The target is the XRE-family HTH domain of a DNA-binding transcriptional regulator from Oceanospirillaceae.

Target sequence: MGMSISVSEKIRAIRDSEGMGRKAFADKLGISQRTLESIENKGTDPSSSILKAICKGYPAYTFWLTLDTVNPEIGQISPELKETASEYGKTGTDTE

Starting antibody Fv, numbered sequentially along each chain: VH: QVQLQESGPGLVAPSQSLSITCTVSGFSLTSHGVNWVRQPPGKGLEWLGMILSSGGTYYNSALKSRLSISKDNSKSQVFLKMNSLHTDDTARYYCARINGIKTDYWGQGTTVTVSS VL: DIVLTQSPASLSASVGETVTITCRASGNVNKILAWYQQKQGKSPQLLVYYADNLEDGVPSRFSGSGSGTQYSLKINSLQPDDFGSYYCQHQLNGVTFGGGTKLEIK

A model of the two together, with the target as the first chain:
């Protein structure tokens, strides 16, 4: 059974998977921390300019964030795939 | 040498809560996430939820209101809690390692029977 | 949400036969599809990932194929050890399993 998650939840998941606090994430992307807090805590839909900023700063999540899909063969991933993204399309060997 | 081991209560009364612990070895919970999957007797596999290495969680939407997954990285433990048990929750419960798009190592599972 | 429909639900076959199990996705899963084998009383074991990559240690008589919404697992020259249940699986924001295919000795 596949799962649906909101754009707001995806933005938080990207930030968490990249190990960033809200201020650092907002500063890197040139967006307002207050706007990011509203998106993440209140579920406010991001504007197109906010989505564009995130996709420009973290292009590997573009398909996931905007199209609800991934394509690891061309480097388009979700947080679920981040741990093995560089190994995708090969054996998928565990590097531990 | 990757291993996962589930530990649960065995028998639980309806309306009570289920707690299962998954203890892992041979890898770090900061590097790999964990899936929870159950299988009622004679039936197929049902995904319950996952916790990613980052701590992010996803849940089966049909069960989300009753489920909570958490972990303690330093103890190498992942926790599944399910509230408001029904007899239909009788199943073998597995934890399994996430490795990208693979679920490659599975515990042996622990049987939970929900009965009065 | 993606739904995986496996067919057949059960299948009887003899040792030495070749069988094919199918998995249909309700939408394009971009080869993010795995196959698991579960023998009676045992945990599931990964056979195939990314539609057609064989996990280490899995006999070459197993093979996966497919793209888009249609996927198959083929088992050539069935052995006694191959009888059990088979599940397809997709992962995107969580996991979904197919309903399973029980492979029984004829």
């Amino acid at each position: 059974m596949g799962m649906s998650i909101s754009v707001s939840e995806k933005i938080r998941a990207i930030r968490d998977s990249e190990g960033m606090g809200r201020k650092a994430f907002a500063d890197k992307l040139g967006i307002s921390q207050r706007t990011l807090e509203s998106i993440e805590n209140k579920g406010t839909d991001p504007s197109s300019s906010i989505l564009k900023a995130i996709c420009k700063g973290y292009p590997a999540y573009t398909f996931w964030l905007t199209l609800d899909t991934v394509n690891p063969e061309i480097g388009q991933i979700s947080p679920e795939l981040k741990e093995t993204a560089s190994e995708y399309g090969k054996t998928g060997t565990d590097t531990e | 040498q990757v291993q996962l081991q589930e530990s649960g209560p065995g028998l639980v009364a309806p309306s009570q809560s289920l707690s299962i612990t998954c203890t892992v070895s041979g890898f770090s919970l900061t590097s790999h996430g964990v899936n929870w999957v159950r299988q009622p007797p004679g039936k197929g596999l049902e995904w319950l939820g996952m916790i990613l290495s980052s701590g992010g969680t996803y849940y089966n939407s049909a069960l989300k209101s009753r489920l909570s997954i958490s972990k303690d990285n330093s103890k190498s433990q992942v926790f599944l809690k399910m509230n408001s048990l029904h007899t239909d929750d009788t199943a073998r419960y597995y934890c399994a390692r996430i490795n990208g798009i693979k679920t490659d190592y599975w515990g042996q599972g622990t049987t939970v029977t929900v009965s009065s | 949400d993606i739904v995986l429909t496996q067919s057949p639900a059960s299948l009887s076959a003899s040792v030495g036969e070749t069988v094919t199990i199918t998995c249909r996705a309700s939408g394009n899963v971009n080869k993010i599809l795995a196959w698991y084998q579960q023998k009676q009383g045992k945990s599931p074991q990964l056979l195939v990932y990314y539609a057609d990559n064989l996990e280490d240690g899995v006999p070459s008589r197993f093979s996966g194929s497919g793209s888009g919404t249609q996927y198959s697992l083929k088992i050539n020259s069935l052995q006694p050890d191959d009888f059990g249940s088979y599940y397809c699986q997709h992962q995107l924001n969580g996991v979904t399993f197919g309903g399973g295919t029980k492979l029984e000795i004829k």

Every structure and outcome here comes from a prediction model, with no binding measured.

Q: Round 1 tries VL N93H in CDR-L3. What happens?

A: It scores below the starting design, which remains the working design. VL N93 lies against target I5 and W64, hydrogen bonds to W64, and reaches target E80 through its backbone. With histidine, the model cannot place the antibody reliably. The ring may be too bulky for a spot that suits a small amide.

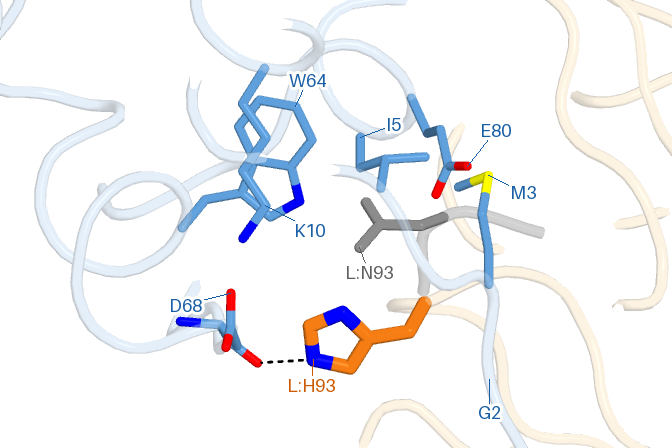
VL N93H near target I5, W64 and E80, with the old side chain in gray, the new one in orange and target residues in blue. Here and below, any dashes link polar atoms that lie close in one sampled model; the text goes by what most predictions agree on, which may be fewer bonds.

Q: What does VL N53R do in CDR-L2?

A: It is expected to enhance affinity and joins the working design. The asparagine has no lasting contact, whereas arginine forms a salt bridge with target E73 and a hydrogen bond to the backbone of target Y88. Its length and positive charge plausibly outweigh a lost contact between VL T96 and target M1.

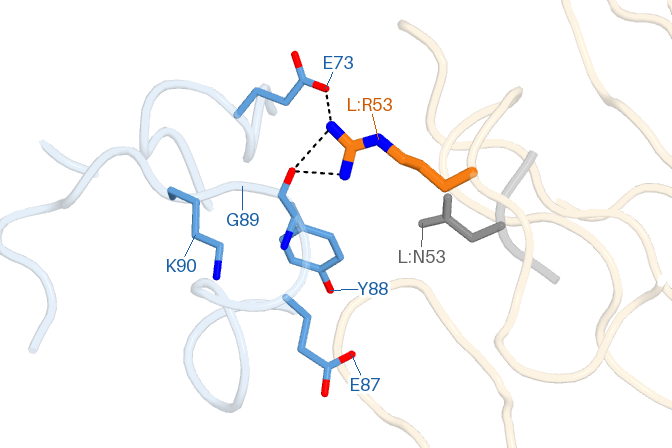
VL N53R with target E73, E87 and Y88.

Q: Round 3 combines VH H32Y, VH I101G, VL Y50K and VL Q91R. How does the set fare?

A: It scores above the working design, and all four mutations carry forward. VL R91 turns a glancing contact into a salt bridge with target E80. VL K50 gives up the tyrosine's packing on target P72 and E73, instead pairing with E87 and engaging Y88 through packing and a backbone hydrogen bond.

In VH, Y32 rests on target T84, which histidine only grazed, while G101 surrenders the isoleucine's hold on target L81 and Y88. Positive charge facing glutamates is an appealing explanation, but no single mutation can take the credit.

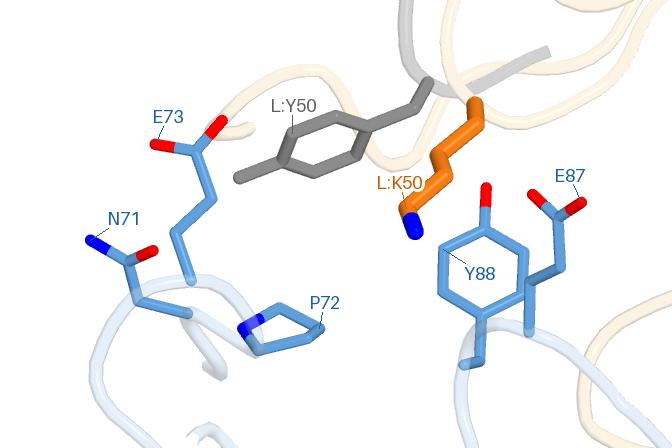
VL Y50K with target P72, E73, E87 and Y88.

Q: What about glutamine, in VL N93Q?

A: The variant scores far below the working design. By now VL N93 hydrogen bonds to target K10, and replacing it leaves no trustworthy pose. Glutamine offers the same amide one carbon farther out, so this result and the histidine both suggest a position with little spare room.

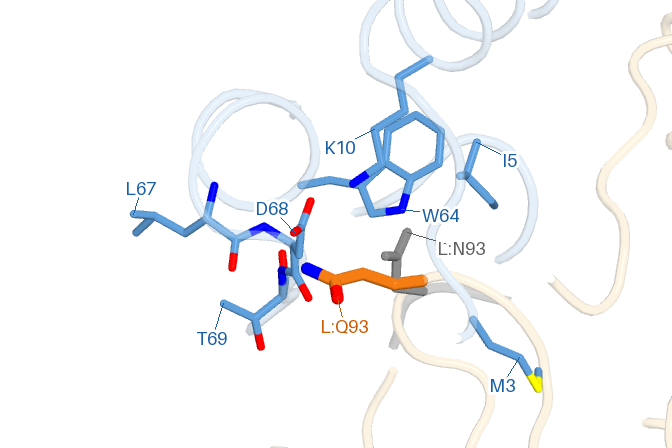
VL N93Q, laid onto the earlier design's pose, near target K10, W64 and D68.

Q: How does VH N99V in CDR-H3 compare?

A: It scores about level and is not kept. The asparagine skims target residues E83 through S86, and valine skims only E83, so neither contributes much directly. Backbone hydrogen bonds from VH G100 to target S86 and VL K50 to target Y88 disappear, as does VL I32's packing on Y88, at no evident cost.

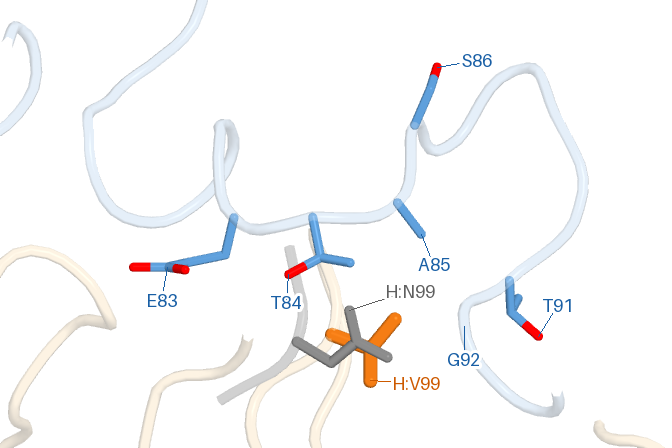
VH N99V beside target E83, T84, A85 and S86.

Q: What follows from swapping isomers with VL L92I in CDR-L3?

A: The swap is expected to reduce affinity, so leucine stays. Isoleucine packs against target T69, but the position's backbone hydrogen bond to target W64 is gone. Branching closer to the backbone may shift the loop. The VH G100 and VL K50 hydrogen bonds vanish here too, but they seemed dispensable in round 5, making the W64 bond the likelier cause.

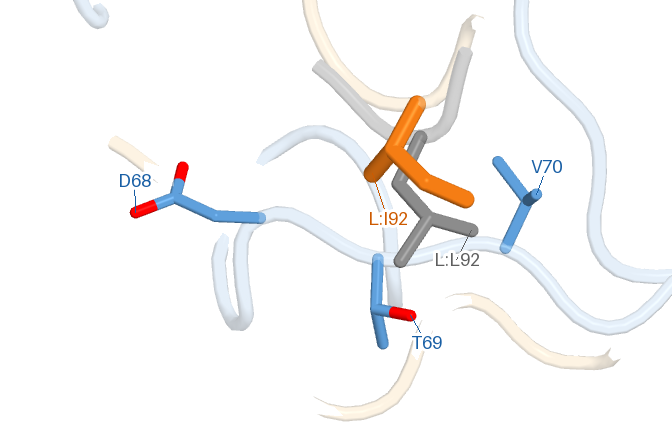
VL L92I with target D68, T69 and V70.

Q: Round 7 makes VL G94E in the same loop. What is the result?

A: It falls far below the working design. The glycine just brushes target I5, and with glutamate the model finds no convincing complex. A side chain may not fit here, and a negative one would be poorly matched to hydrophobic I5 and nearby target E80.

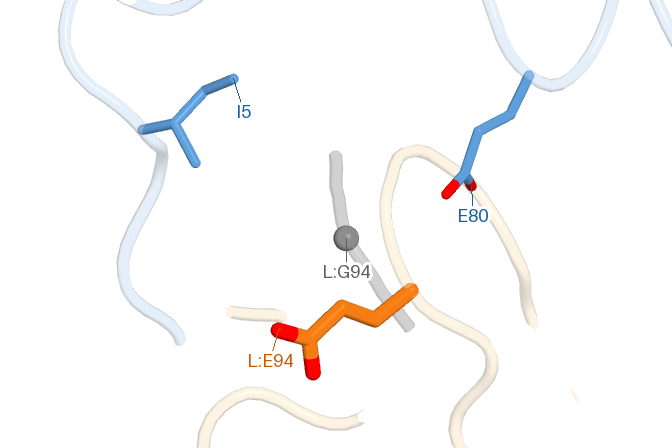
VL G94E near target I5 and E80.

Q: What happens with VH L52P, S53Y, I98L and G100R together?

A: They are expected to reduce affinity sharply, and none is kept. In CDR-H2, VH L52 covers target P79, E80 and E83, while VH S53 hydrogen bonds to E83 through both side chain and backbone. In CDR-H3, VH I98 packs against E80, and VH G100 makes backbone hydrogen bonds to target E83 and S86.

The variant has no dependable pose. A rigid proline or the added bulk of tyrosine and arginine could disturb this close fit, but their effects cannot be separated.

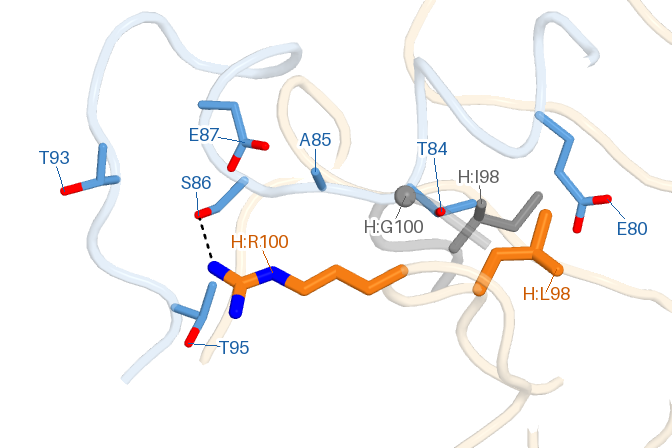
VH G100R and I98L with target E80, T84, S86 and E87.

Q: What does VH Y58L do in CDR-H2?

A: This one scores far above the working design and is adopted. Tyrosine lies on target I5 and A13; leucine keeps I5 and trades A13 for E9 and W64. A smaller, branched hydrophobic group probably nestles better against this patch.

Nearby, the backbone of VH Y59 gains a hydrogen bond to target E9, and VH S61 takes over from VH W47 in touching target M3. The predicted gain comes despite VL D1 approaching the like charge of target D68.

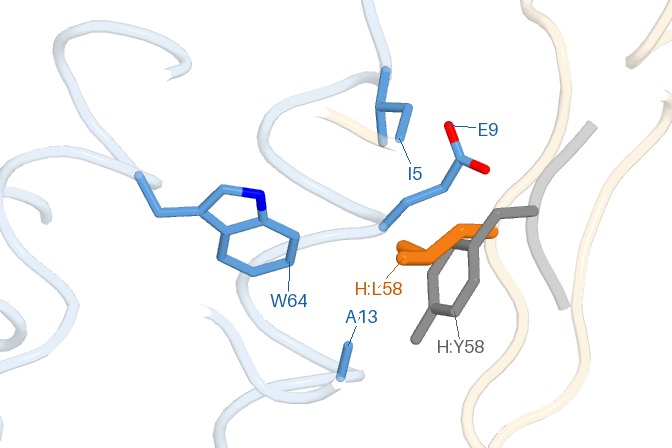
VH Y58L with target I5, E9, A13 and W64.

Q: How does VL K50F in CDR-L2 turn out?

A: Expected affinity is essentially unchanged, and lysine stays. Phenylalanine keeps the packing on target Y88 but loses the backbone hydrogen bond. Lysine's earlier salt bridge with target E87 is already absent, so a nonpolar surface against Y88 may be all this position now needs.

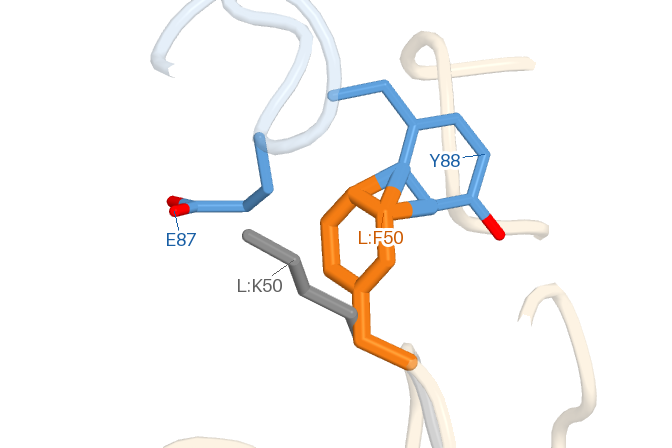
VL K50F with target E87 and Y88.

Q: Round 11 brings VH G56Y, VH G100L, VH G101D and VL L92H. Where do they land?

A: They score far below the working design. All three VH glycines touch the target lightly: G56 at D16, G100 along the stretch from E80 to S86, and G101 at L81 and Y88. VL L92 supplies the backbone hydrogen bond to target W64.

With no credible pose for the variant, the cause is uncertain. The glycines may provide clearance or flexibility, the aspartate adds negative charge near an acidic surface, and VL position 92 has already proved sensitive.

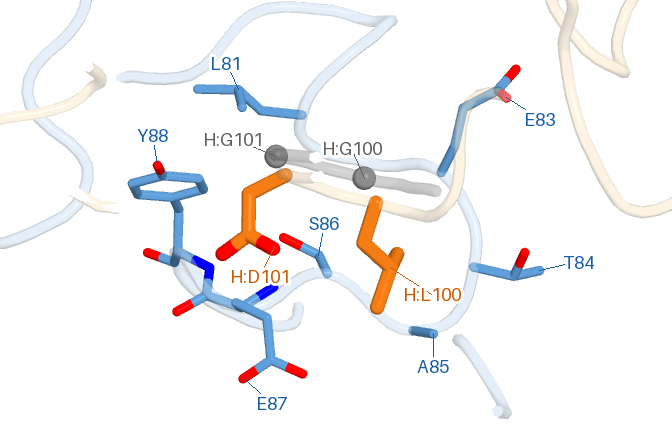
VH G100L and G101D, laid onto the earlier design's pose, near target L81, E83, S86 and Y88.

Q: What does a positive charge do in VH N99R?

A: The variant scores on a par with the working design, which keeps its asparagine. A faint contact with target T84 becomes packing on target A85, but no salt bridge forms. Like the valine result, this points to a tolerant position at the edge of the interface.

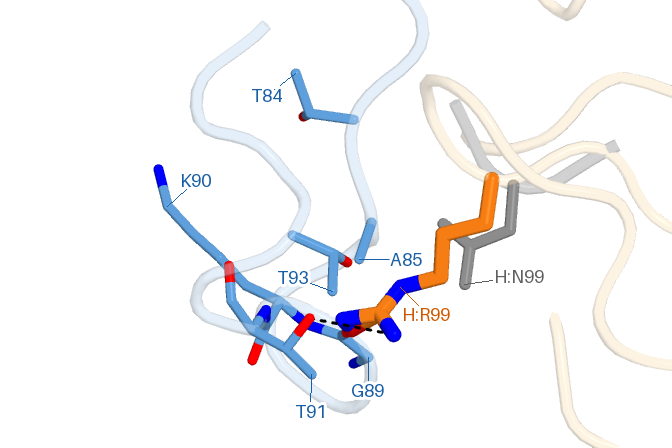
VH N99R with target T84, A85 and K90.

Q: How do VH Y32N, VH Y59H, VL N93G and VL G94V perform together?

A: The combination is expected to reduce affinity substantially and is dropped. VH position 32 only grazes target E83 and T84 either way. VH H59 keeps the backbone bond to target E9 and adds packing and a side-chain hydrogen bond, while VL V94 settles against target I5.

Against those gains, VL G93 loses the asparagine's bond to target K10 and its packing on D68, and VH S61 leaves target M3. Earlier results make VL positions 93 and 94 the main suspects, though this round isolates neither.

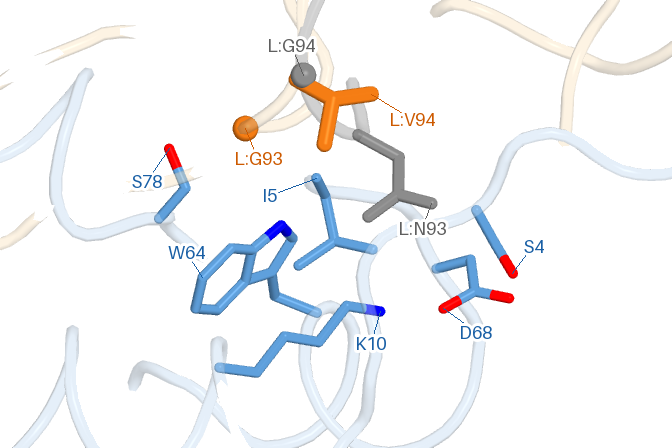
VL N93G and G94V with target I5, K10, W64 and D68.

Q: What comes of VH Y32L, VH L58E, VL L33N and VL R91K?

A: This variant scores far below the working design, and it docks differently. VH position 58 leaves target I5, E9 and W64, with its glutamate instead hydrogen bonding to T69 and packing on V70. VL K91 pairs with target E83, where arginine paired with E80. VH L32 merely brushes target E80, and VL N33 loses a faint touch on target Y88.

Putting a charge on the largely hydrophobic patch may dislodge the antibody, although any of the four mutations could contribute.

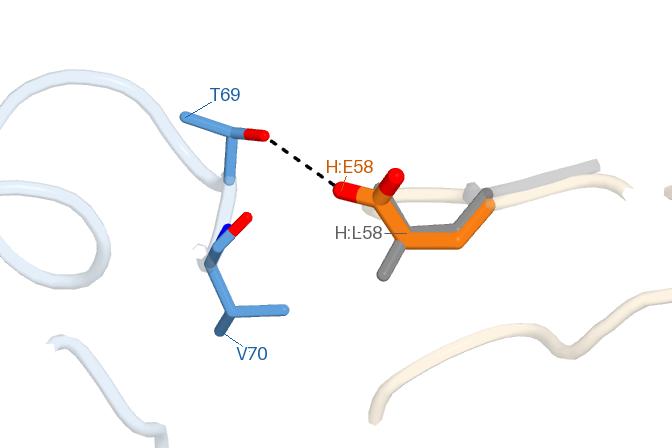
VH L58E with target T69 and V70, with the old binder laid onto the new pose.

Q: What is the effect of VH G55E in CDR-H2?

A: It is expected to leave affinity about the same and is not carried forward. Both residues make only passing contact with target D16. The glutamate presumably has room to point its charge into solvent.

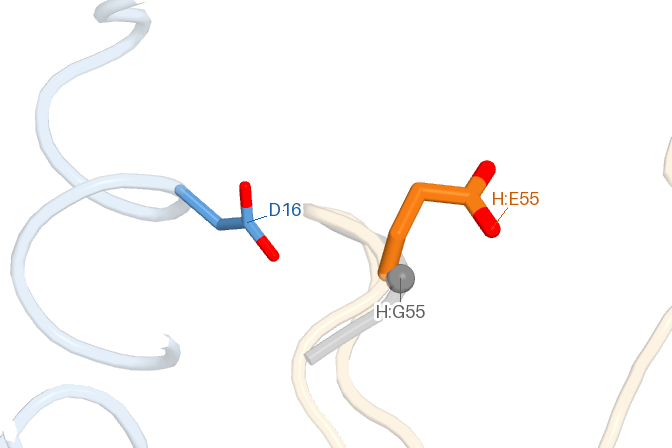
VH G55E near target D16.

Q: Round 16 tries VH L52R on its own. How does it score?

A: It scores far below the working design. Leucine packs across target P79, E80 and E83, whereas arginine yields no reliable placement. Although those glutamates offer opposite charges, the position appears to need a snug hydrophobic shape against the proline and their carbon stems.

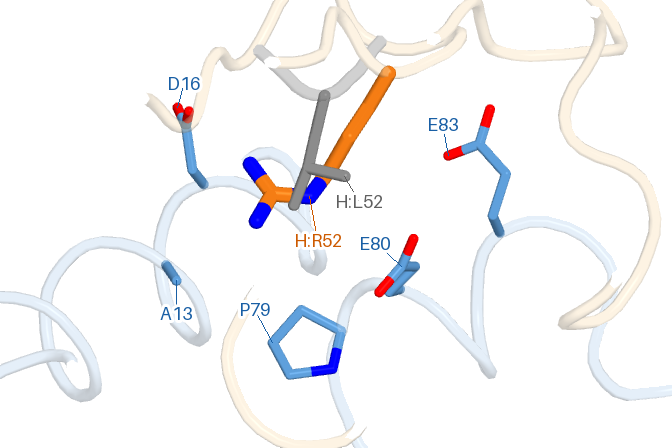
VH L52R with target D16, P79, E80 and E83.

Q: And VH S31T in CDR-H1?

A: The two designs score about alike, so serine remains. Its backbone hydrogen bond to target T84 gives way to a slight touch on target E83, suggesting that this bond adds little.

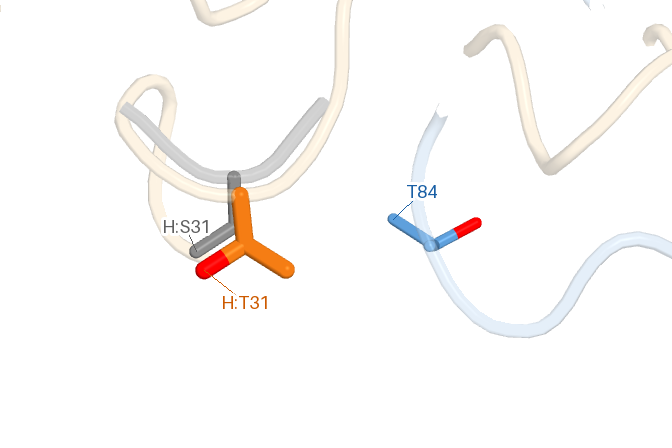
VH S31T beside target T84.

The best design overall is the one from round 9, carrying VH H32Y, Y58L and I101G with VL Y50K, N53R and Q91R. It scores far above the start and has a confidently predicted interface.

Final sequence: VH: QVQLQESGPGLVAPSQSLSITCTVSGFSLTSYGVNWVRQPPGKGLEWLGMILSSGGTLYNSALKSRLSISKDNSKSQVFLKMNSLHTDDTARYYCARINGGKTDYWGQGTTVTVSS VL: DIVLTQSPASLSASVGETVTITCRASGNVNKILAWYQQKQGKSPQLLVYKADRLEDGVPSRFSGSGSGTQYSLKINSLQPDDFGSYYCQHRLNGVTFGGGTKLEIK

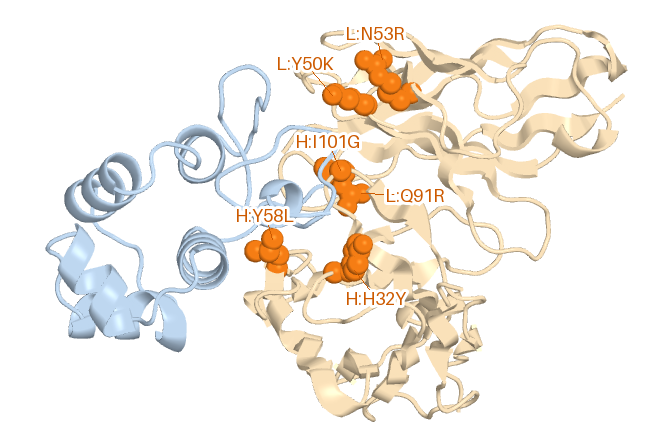
The final complex, with the target in pale blue, the binder in pale orange and side chains that differ from the start as orange spheres.

The predictions favor compact hydrophobic side chains at two places: VH L58 against target I5, E9 and W64, and VH L52 across target P79, E80 and E83. Around them, VH I98 and M50 pack on E80, VL R91 pairs with its charge, and VH S53 hydrogen bonds to E83. Framework residue VH K64 forms a salt bridge with target E9, and VL I32 covers target V70, P72 and Y88.

They also favor leaving the middle of CDR-L3 intact, with VL L92 bonding through its backbone to target W64, a short amide at VL 93 for target K10, and glycine at VL 94. Positive charge appears useful where it reaches an acidic partner without displacing packing, as with VL R53, though that salt bridge does not persist in the final model. VH 31, 55 and 99 and VL 50 tolerate the substitutions tried.

The changes to avoid, on these predictions, are arginine at VH 52, larger side chains at VL 93 and 94, and isoleucine at VL 92. Charge at VH 58 and side chains at VH 100 and 101 also look risky, although that evidence comes only from combined mutations.